The site on this archaeal ASCH domain-containing protein mixes long, charged side chains with exposed aliphatic and aromatic ones. An antibody Fv has to cover the nonpolar surface without burying a charge that has no partner. The structures and binding effects described here are inferred by computation, not observed.

Target: MKALSLKQPWADLIVQGKKIIETRKWRTNFRGEFYIHASKSFDKKNCESFGIKNPVTGALIGKVELVNVKEYKNKKEFDEDYRKHFAKNFVRYGYLLRNIKRINPVPYKGKLNFFEVKTKHLNSV

Starting Fv: VH: QVQLVESGPGLVQPSQSLSITCTVSGFSLSNYDIHWVRQSPGKGLEWLGVIFEFGITQYNAAFISRLSITKDNSKSQVFFKMNSLQPNDTAVYYCDRGPTSYDKTGYWGQGTLVTVSA VL: DVLMTQSPLSLPVSLGDQASISCRSSQTFYLYPLSQFLEWYLQKPGQSPKLLIYKASDRAYGVPDRFSGSGSGTDFTLKISRVEAEDLGVYYCFQMGTSPDTFGGGTKLEIK

Modelled complex:
């Protein structure tokens, strides 16, 4: 199963169901379930503003389904979806997410972009 | 011409489910988010949830355990279902399409009164 | 949840008066100002709410220029420069910046 790394609080906003669009520079043909990975580094200032004092980091924290990819033609279209993606800086693509499942955190090293996770290490969750 | 019309049962018995259909015209549901709001004397206006243009939903946490919003783009219909109604769920229920940067009008249905027997 | 507090709850006026309605949020948004997601609605008796102002200060299509919105941070104001009979009803502020979206409790504008 694939995983995608995000900094906190953005990873946690996904597993709470508040952030339903993950924004990226590049489109993807991938569709299906993947792990949300909370990266080791985190955004302390934004964590505090969302009431997250001790974010989980360096771990798999949930699962979601990538159902479609939206292309933003310009910043105006992008900013209309702010409540869905929580991103300030314009990027071309939004990954539409549903079927959110929180899991007990599983320590795991993150990588850039989608990466494969060895699922047999996760059977205890 | 953009229009939204709610159609609901009027009277519901306690513990029963509520089903309301929002029928839209003048636009495609595949391009716009549809929100659900209710209004009651005791609580004023309450946002219940949204179905986004791509069919993904968000619900107010107070209602998430008993609320389901779905749609059929080809029929221009949004379906609202809420389970386990109680007398304090008595309200006027609205569907709405808010303003966008391309259309600075907010469009609301006329609302449908749902009364839950005491 | 973002709590939206309106004041006053009731605002009696004479026709031709200025009216001012306050809306305060319990928090601001860190990445974008709340003003980008703040709306004002008027509900007349027997009608659905009608959008007056969006983005805190922009008038919706067809709204007279006697209506103006202002504010920043957590404090927002709707002003009516000369109240007309058609302006009577209940005014609501509304934030749509984070789920759940939340309304203020309403301000009833009525003839004294």
């Amino acid at each position: 199963m694939k995983a995608l790394s995000l900094k906190q609080p953005w990873a946690d906003l996904i597993v709470q169901g508040k952030k339903i669009i993950e924004t990226r520079k590049w489109r993807t043909n991938f569709r299906g379930e993947f792990y949300i990975h909370a990266s080791k580094s985190f955004d302390k200032k934004n964590c505090e503003s969302f009431g997250i004092k001790n974010p989980v980091t360096g771990a798999l924290i949930g699962k979601v389904e990538l159902v479609n990819v939206k292309e933003y033609k310009n910043k105006k279209e992008f900013d209309e979806d702010y409540r869905k993606h929580f991103a300030k800086n314009f990027v071309r693509y939004g990954y539409l997410l549903r079927n959110i499942k929180r899991i007990n955190p599983v320590p795991y090293k993150g990588k850039l972009n989608f990466f494969e996770v060895k699922t047999k290490h996760l059977n205890s969750v | 011409q953009v229009q939204l019309v709610e159609s609901g049962p009027g009277l519901v018995q306690p513990s029963q489910s509520l089903s309301i259909t929002c029928t839209v015209s003048g636009f495609s549901l595949s391009n716009y988010d549809i929100h659900w709001v209710r209004q009651s004397p005791g609580k004023g206006l309450e946002w219940l949830g949204v179905i986004f243009e791509f069919g993904i939903t968000q619900y107010n946490a107070a209602f998430i355990s008993r609320l389901s919003i779905t749609k059929d783009n080809s029929k221009s219909q949004v379906f609202f279902k809420m389970n386990s109604l109680q007398p304090n769920d008595t309200a006027v229920y609205y569907c709405d399409r808010g303003p966008t940067s391309y259309d600075k009008t907010g469009y609301w249905g006329q609302g449908t009164l749902v009364t839950v027997s005491a | 949840d973002v709590l939206m507090t309106q004041s006053p709850l009731s605002l009696p006026v004479s026709l031709g008066d200025q009216a001012s309605i306050s809306c305060r949020s319990s928090q601001t948004f860190y990445l974008y100002p709340l003003s980008q997601f703040l709306e004002w609605y008027l509900q007349k008796p027997g009608q659905s709410p009608k959008l007056l102002i969006y983005k805190a200060s922009d008038r919706a299509y067809g709204v007279p220029d006697r209506f103006s919105g202002s504010g920043s941070g957590t404090d927002f104001t709707l002003k009516i420069s000369r109240v007309e009979a058609e302006d009577l009803g209940v005014y609501y502020c509304f934030q749509m910046g984070t789920s759940p979206d939340t309304f203020g409790g309403g301000t009833k504008l009525e003839i004294k």

Numbering runs sequentially along each chain, with no antibody scheme, and residues without a heavy-chain or light-chain label are the target's.

The first variant makes light-chain Y32A and F37L. Both rings lie against Y82, and the tyrosine also meets K88 and hydrogen-bonds to D79. The pair is expected to hurt. The smaller side chains still reach Y82, but the alanine misses D79 and K88, which may explain the loss.

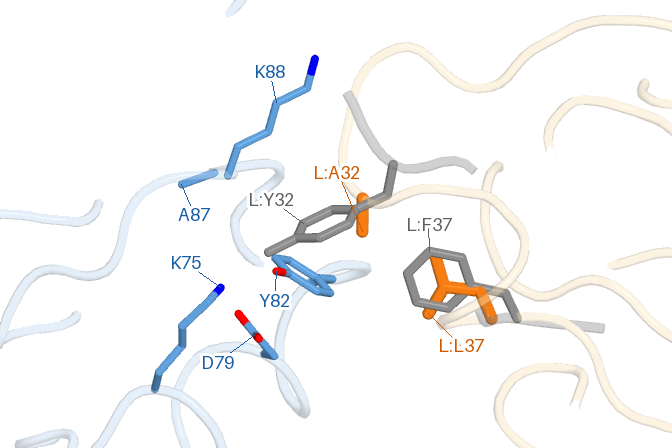
Light-chain Y32A and F37L near D79, Y82 and K88, with old side chains gray, new ones orange and target residues blue. Here and below, any dashes link polar atoms that lie close in one sampled model; the text counts only contacts that most of the models share.

Again from the start, heavy-chain Y102I changes a residue that grazes E77 and its neighbours, and light-chain L31P one that rests on W10 and Y82. The variant ranks lower. Isoleucine finds no lasting contact, while proline trades W10 for F86 and K88 and may constrain the loop unfavourably.

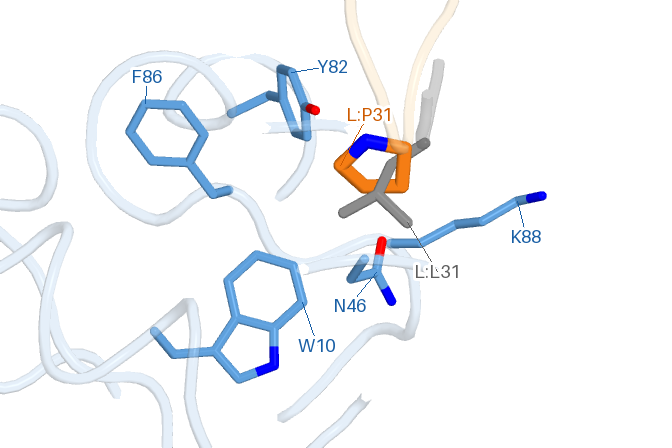
Light-chain L31P with W10, Y82, F86 and K88.

Heavy-chain H35W and F52D replace a histidine at the edge of R83 and a phenylalanine lying against I20 and K84. The predicted loss is large, and no reliable pose emerges. Aspartate probably suits I20 poorly, though the bulky tryptophan could also be responsible.

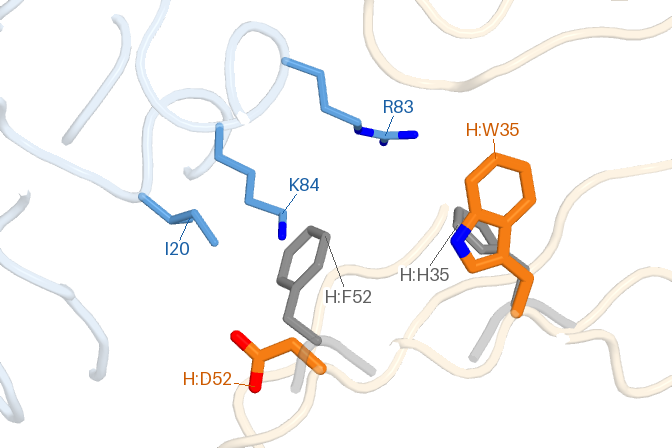
Heavy-chain F52D and H35W, laid onto the earlier design's pose, beside I20, R83 and K84.

Light-chain M96S and S99D alter residues that skim R83, the serine also brushing K18. This variant is predicted to bind more weakly, so the starting design stands. Both replacements remain marginal to R83, and the aspartate may pay for shedding water without earning a salt bridge.

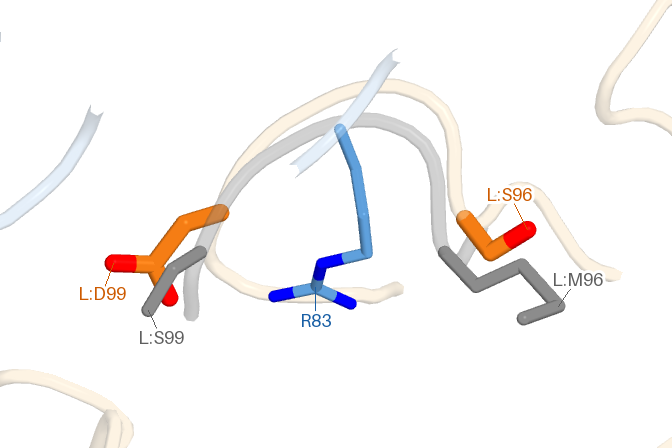
Light-chain M96S and S99D near R83.

Next come heavy-chain I56S, where isoleucine covers I20 and L96, and light-chain T98V, where threonine just reaches F86. The result is a predicted gain, and both edits carry forward. Serine keeps I20 and hydrogen-bonds to the L97 backbone, while valine has no steady partner. The new bond is a plausible cause, but the edits are not separated.

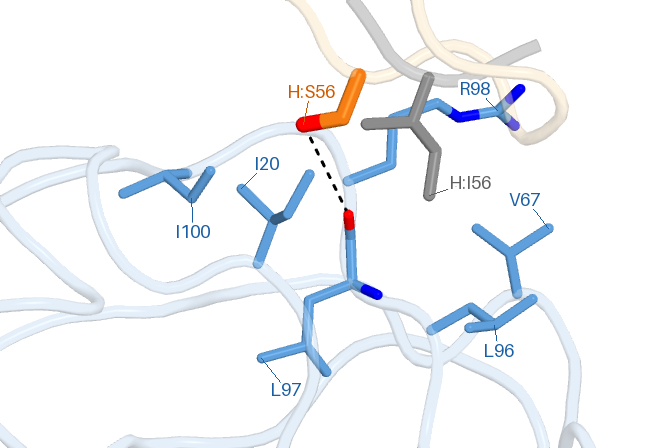
Heavy-chain I56S with I20, L96, L97 and R98.

Light-chain P33L and P100Q remove prolines that have no persistent contact with the target. The variant ranks higher and becomes the best design so far. Glutamine stays free, but leucine settles against D79 and Y82. Nearby, light-chain F29 gains S49 and light-chain Y30 gains W10 and F50, although light-chain Y32 loses its bond to D79. Added packing and a resettled CDR-L1 may both contribute.

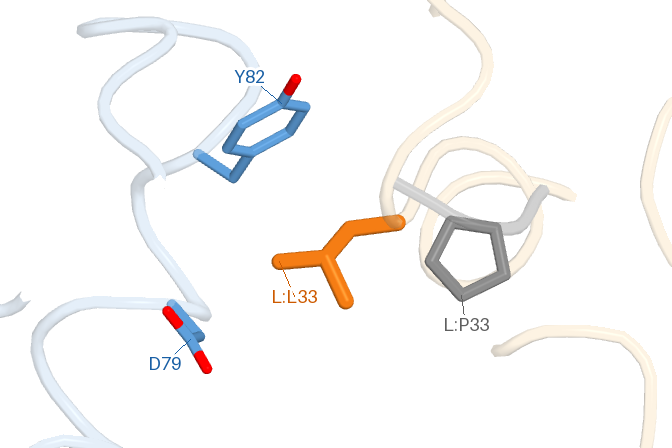
Light-chain P33L beside D79 and Y82.

Heavy-chain F52M replaces the ring now touching I20, R83 and K84, and light-chain S99E a serine that brushes K18. Predicted binding is much weaker, with no dependable pose to inspect. Flexible methionine may be a poor substitute for a flat ring, or the added acid may be unwelcome.

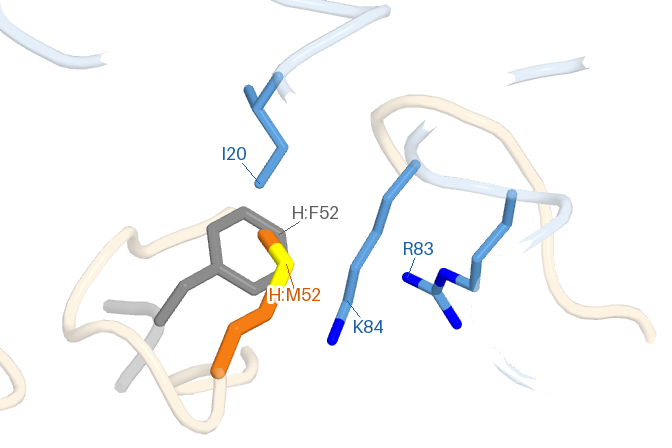
Heavy-chain F52M with I20, R83 and K84.

Heavy-chain F52W enlarges that same ring, while heavy-chain S56R replaces a serine sitting against I20 and R98. The variant ranks far lower and cannot be placed with confidence. Crowding is a reasonable guess, as is repulsion between the new arginine and R98.

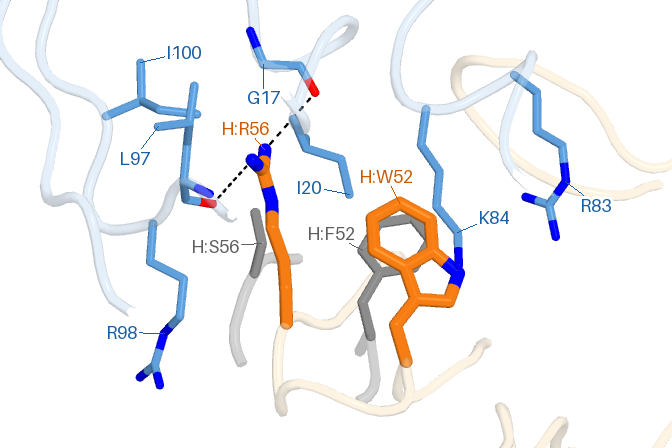
Heavy-chain F52W and S56R near I20, K84 and R98.

Light-chain Y30E and M96E introduce acids. The tyrosine contacts W10, F50, Y82 and F86, with hydrogen bonds to Y82 and the F86 backbone, and the methionine lies along R83. Predicted binding is essentially unchanged, and neither edit is kept. Light-chain E30 leaves the target, but light-chain E96 forms a salt bridge with R83 and light-chain L31 takes over F50, perhaps compensating.

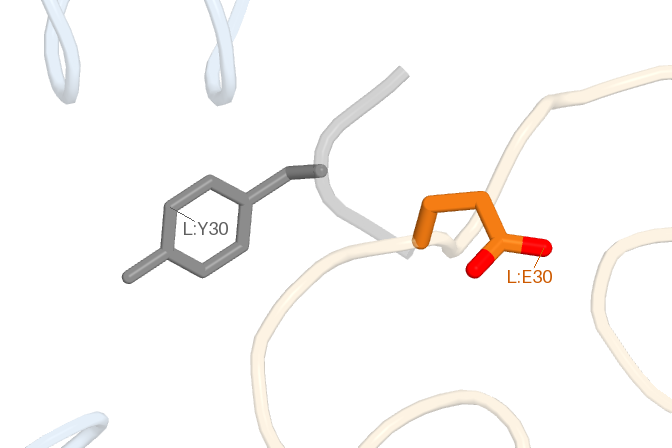
Light-chain Y30E, with the old binder laid onto the new pose and no target residue close enough to draw.

Heavy-chain F54N and Q58T remove a ring covering I20, L96 and L97 and a glutamine that hydrogen-bonds to R83 and the backbone of G17 and K18. Together they are expected to hurt badly. Asparagine bonds to the L97 backbone but gives up the nonpolar packing, and threonine seems too short to reach the glutamine's partners. Either loss could dominate.

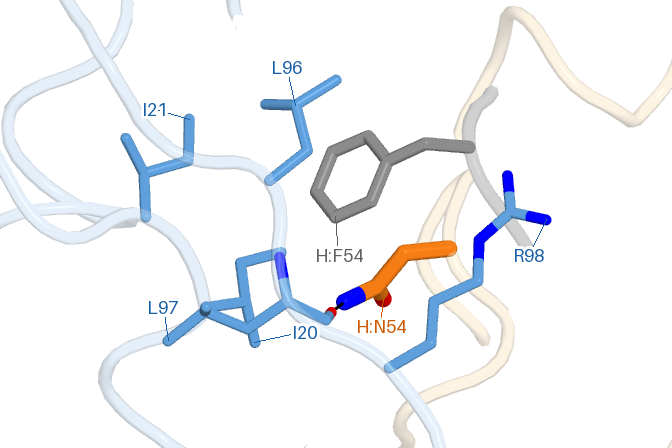
Heavy-chain F54N with I20, L96 and L97.

Heavy-chain F52K puts a charge in place of the ring against I20, R83 and K84, and light-chain K55I removes one on the fringe of E80. A large predicted loss follows, without a trustworthy pose. Lysine would plausibly be repelled by R83 and K84, though its share of the effect is unknown.

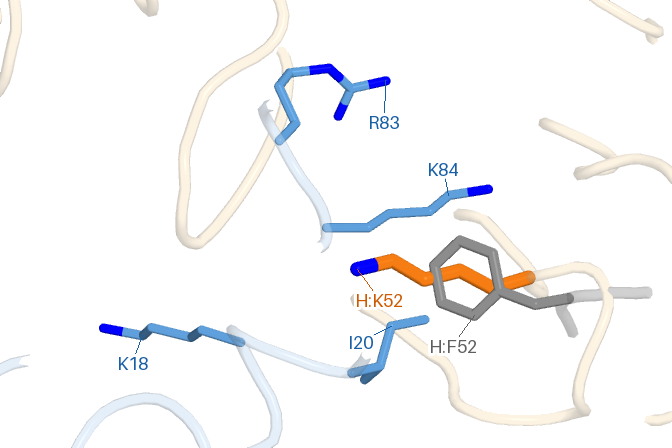
Heavy-chain F52K among K18, I20, R83 and K84.

Light-chain Y30I and D101N replace the tyrosine on W10, F50, Y82 and F86 and an aspartate salt-bridged to R83. The variant is predicted to bind more tightly and is now the best design so far. Isoleucine makes no stable contact and asparagine only grazes R83, while light-chain L31 picks up F50 and light-chain V98 picks up K18. With so much given up, the contacts do not readily explain the gain.

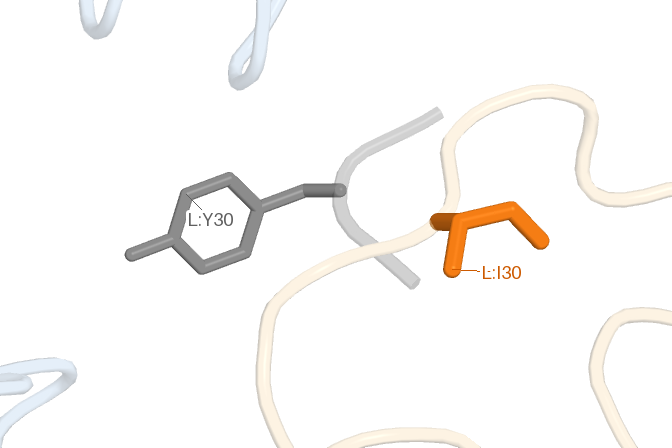
Light-chain Y30I, with the old binder laid onto the new pose and no target residue within drawing range.

Heavy-chain S56G removes a serine that bonds to the L97 backbone and leans on R98, and light-chain V98L lengthens a valine touching K18, F50 and F86. The variant ranks much lower. Glycine scarcely engages the strand, and leucine keeps F86 but exchanges K18 and F50 for Y82. A looser CDR-H2 or a poorer fit of the leucine could account for it.

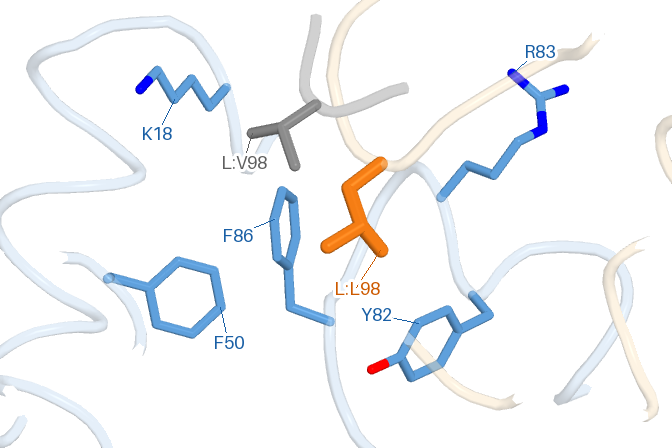
Light-chain V98L with K18, F50, Y82 and F86.

Light-chain Y32F and L33H edit a tyrosine that bonds to K75 and rests on Y82 and K88, and a leucine against D79 and Y82. The ranking holds about level, and the edits are not carried forward. Phenylalanine disengages, but histidine takes up Y82 and K88 and light-chain L34 reaches Y82 and F86, so neighbours appear to cover for one another.

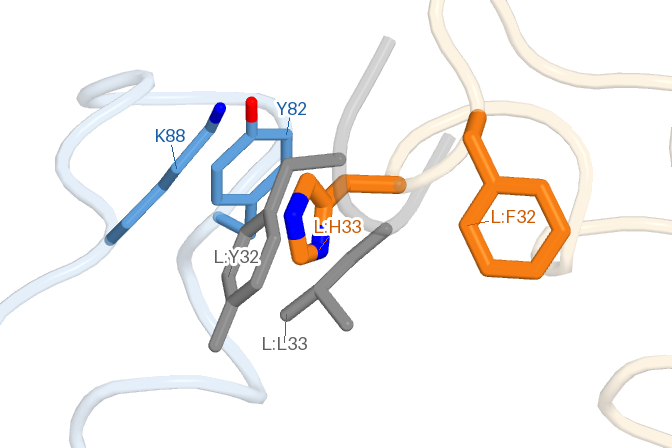
Light-chain Y32F and L33H near Y82 and K88, with the old binder laid onto the new pose.

Heavy-chain F52W and E53D change the ring on I20 and K84 and a glutamate in glancing contact with K70. The outcome is a predicted loss. Tryptophan keeps the ring's partners and adds R83, while aspartate holds no contact, so the cause is unclear. The loss is milder than when tryptophan accompanies heavy-chain S56R, which suggests that the arginine does harm, although the backgrounds differ.

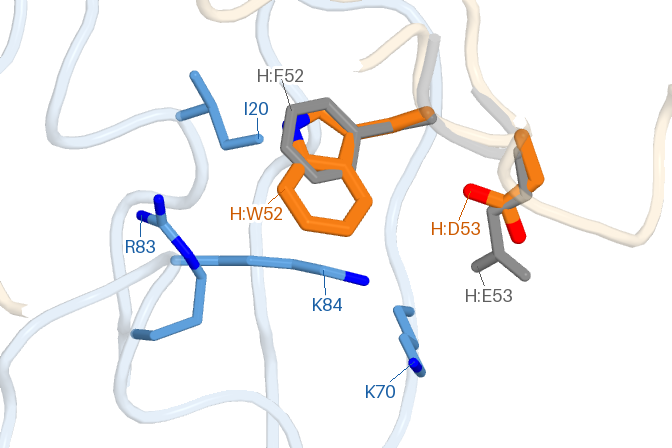
Heavy-chain F52W and E53D with I20, K70, R83 and K84.

The best design overall carries heavy-chain I56S and light-chain Y30I, P33L, T98V, P100Q and D101N. It ranks far above the start, and its interface is confidently predicted.

Final Fv: VH: QVQLVESGPGLVQPSQSLSITCTVSGFSLSNYDIHWVRQSPGKGLEWLGVIFEFGSTQYNAAFISRLSITKDNSKSQVFFKMNSLQPNDTAVYYCDRGPTSYDKTGYWGQGTLVTVSA VL: DVLMTQSPLSLPVSLGDQASISCRSSQTFILYLLSQFLEWYLQKPGQSPKLLIYKASDRAYGVPDRFSGSGSGTDFTLKISRVEAEDLGVYYCFQMGVSQNTFGGGTKLEIK

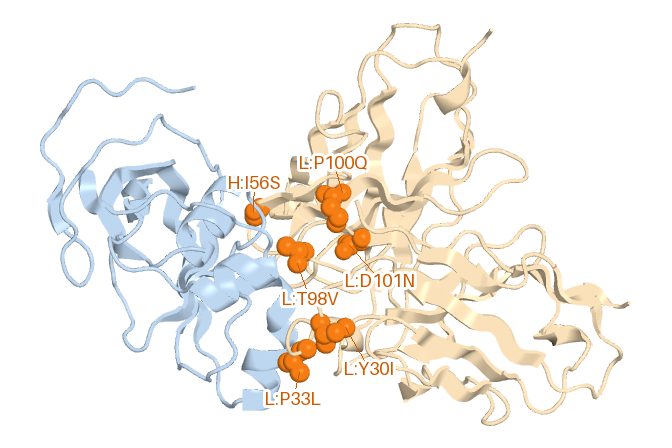
The whole final complex, target pale blue and binder pale orange, with side chains that differ from the start as orange spheres.

The predictions favor phenylalanines at heavy-chain 52 and 54, covering I20, K84, L96 and L97, with a small hydrogen-bonding residue at heavy-chain 56 and a glutamine at heavy-chain 58 to reach the target's backbone. Heavy-chain D33 pairs with K84 and heavy-chain S101 bonds to E80, though no edit tests them. On the other chain, the favored design sets nonpolar side chains at light-chain 31, 33, 37 and 98 against F50, Y82 and F86. Light-chain 30, 32 and 33 allow some substitution, apparently when neighbours fill in, and a salt bridge to R83 seems dispensable.

The changes to avoid are replacing either heavy-chain phenylalanine, shortening heavy-chain Q58, putting glycine or arginine at heavy-chain 56, enlarging light-chain V98, adding an acid at light-chain 99 or a proline at light-chain 31, and stripping the rings from light-chain 32 and 37 together. Every variant pairs its edits, so each preference for a single position remains an inference.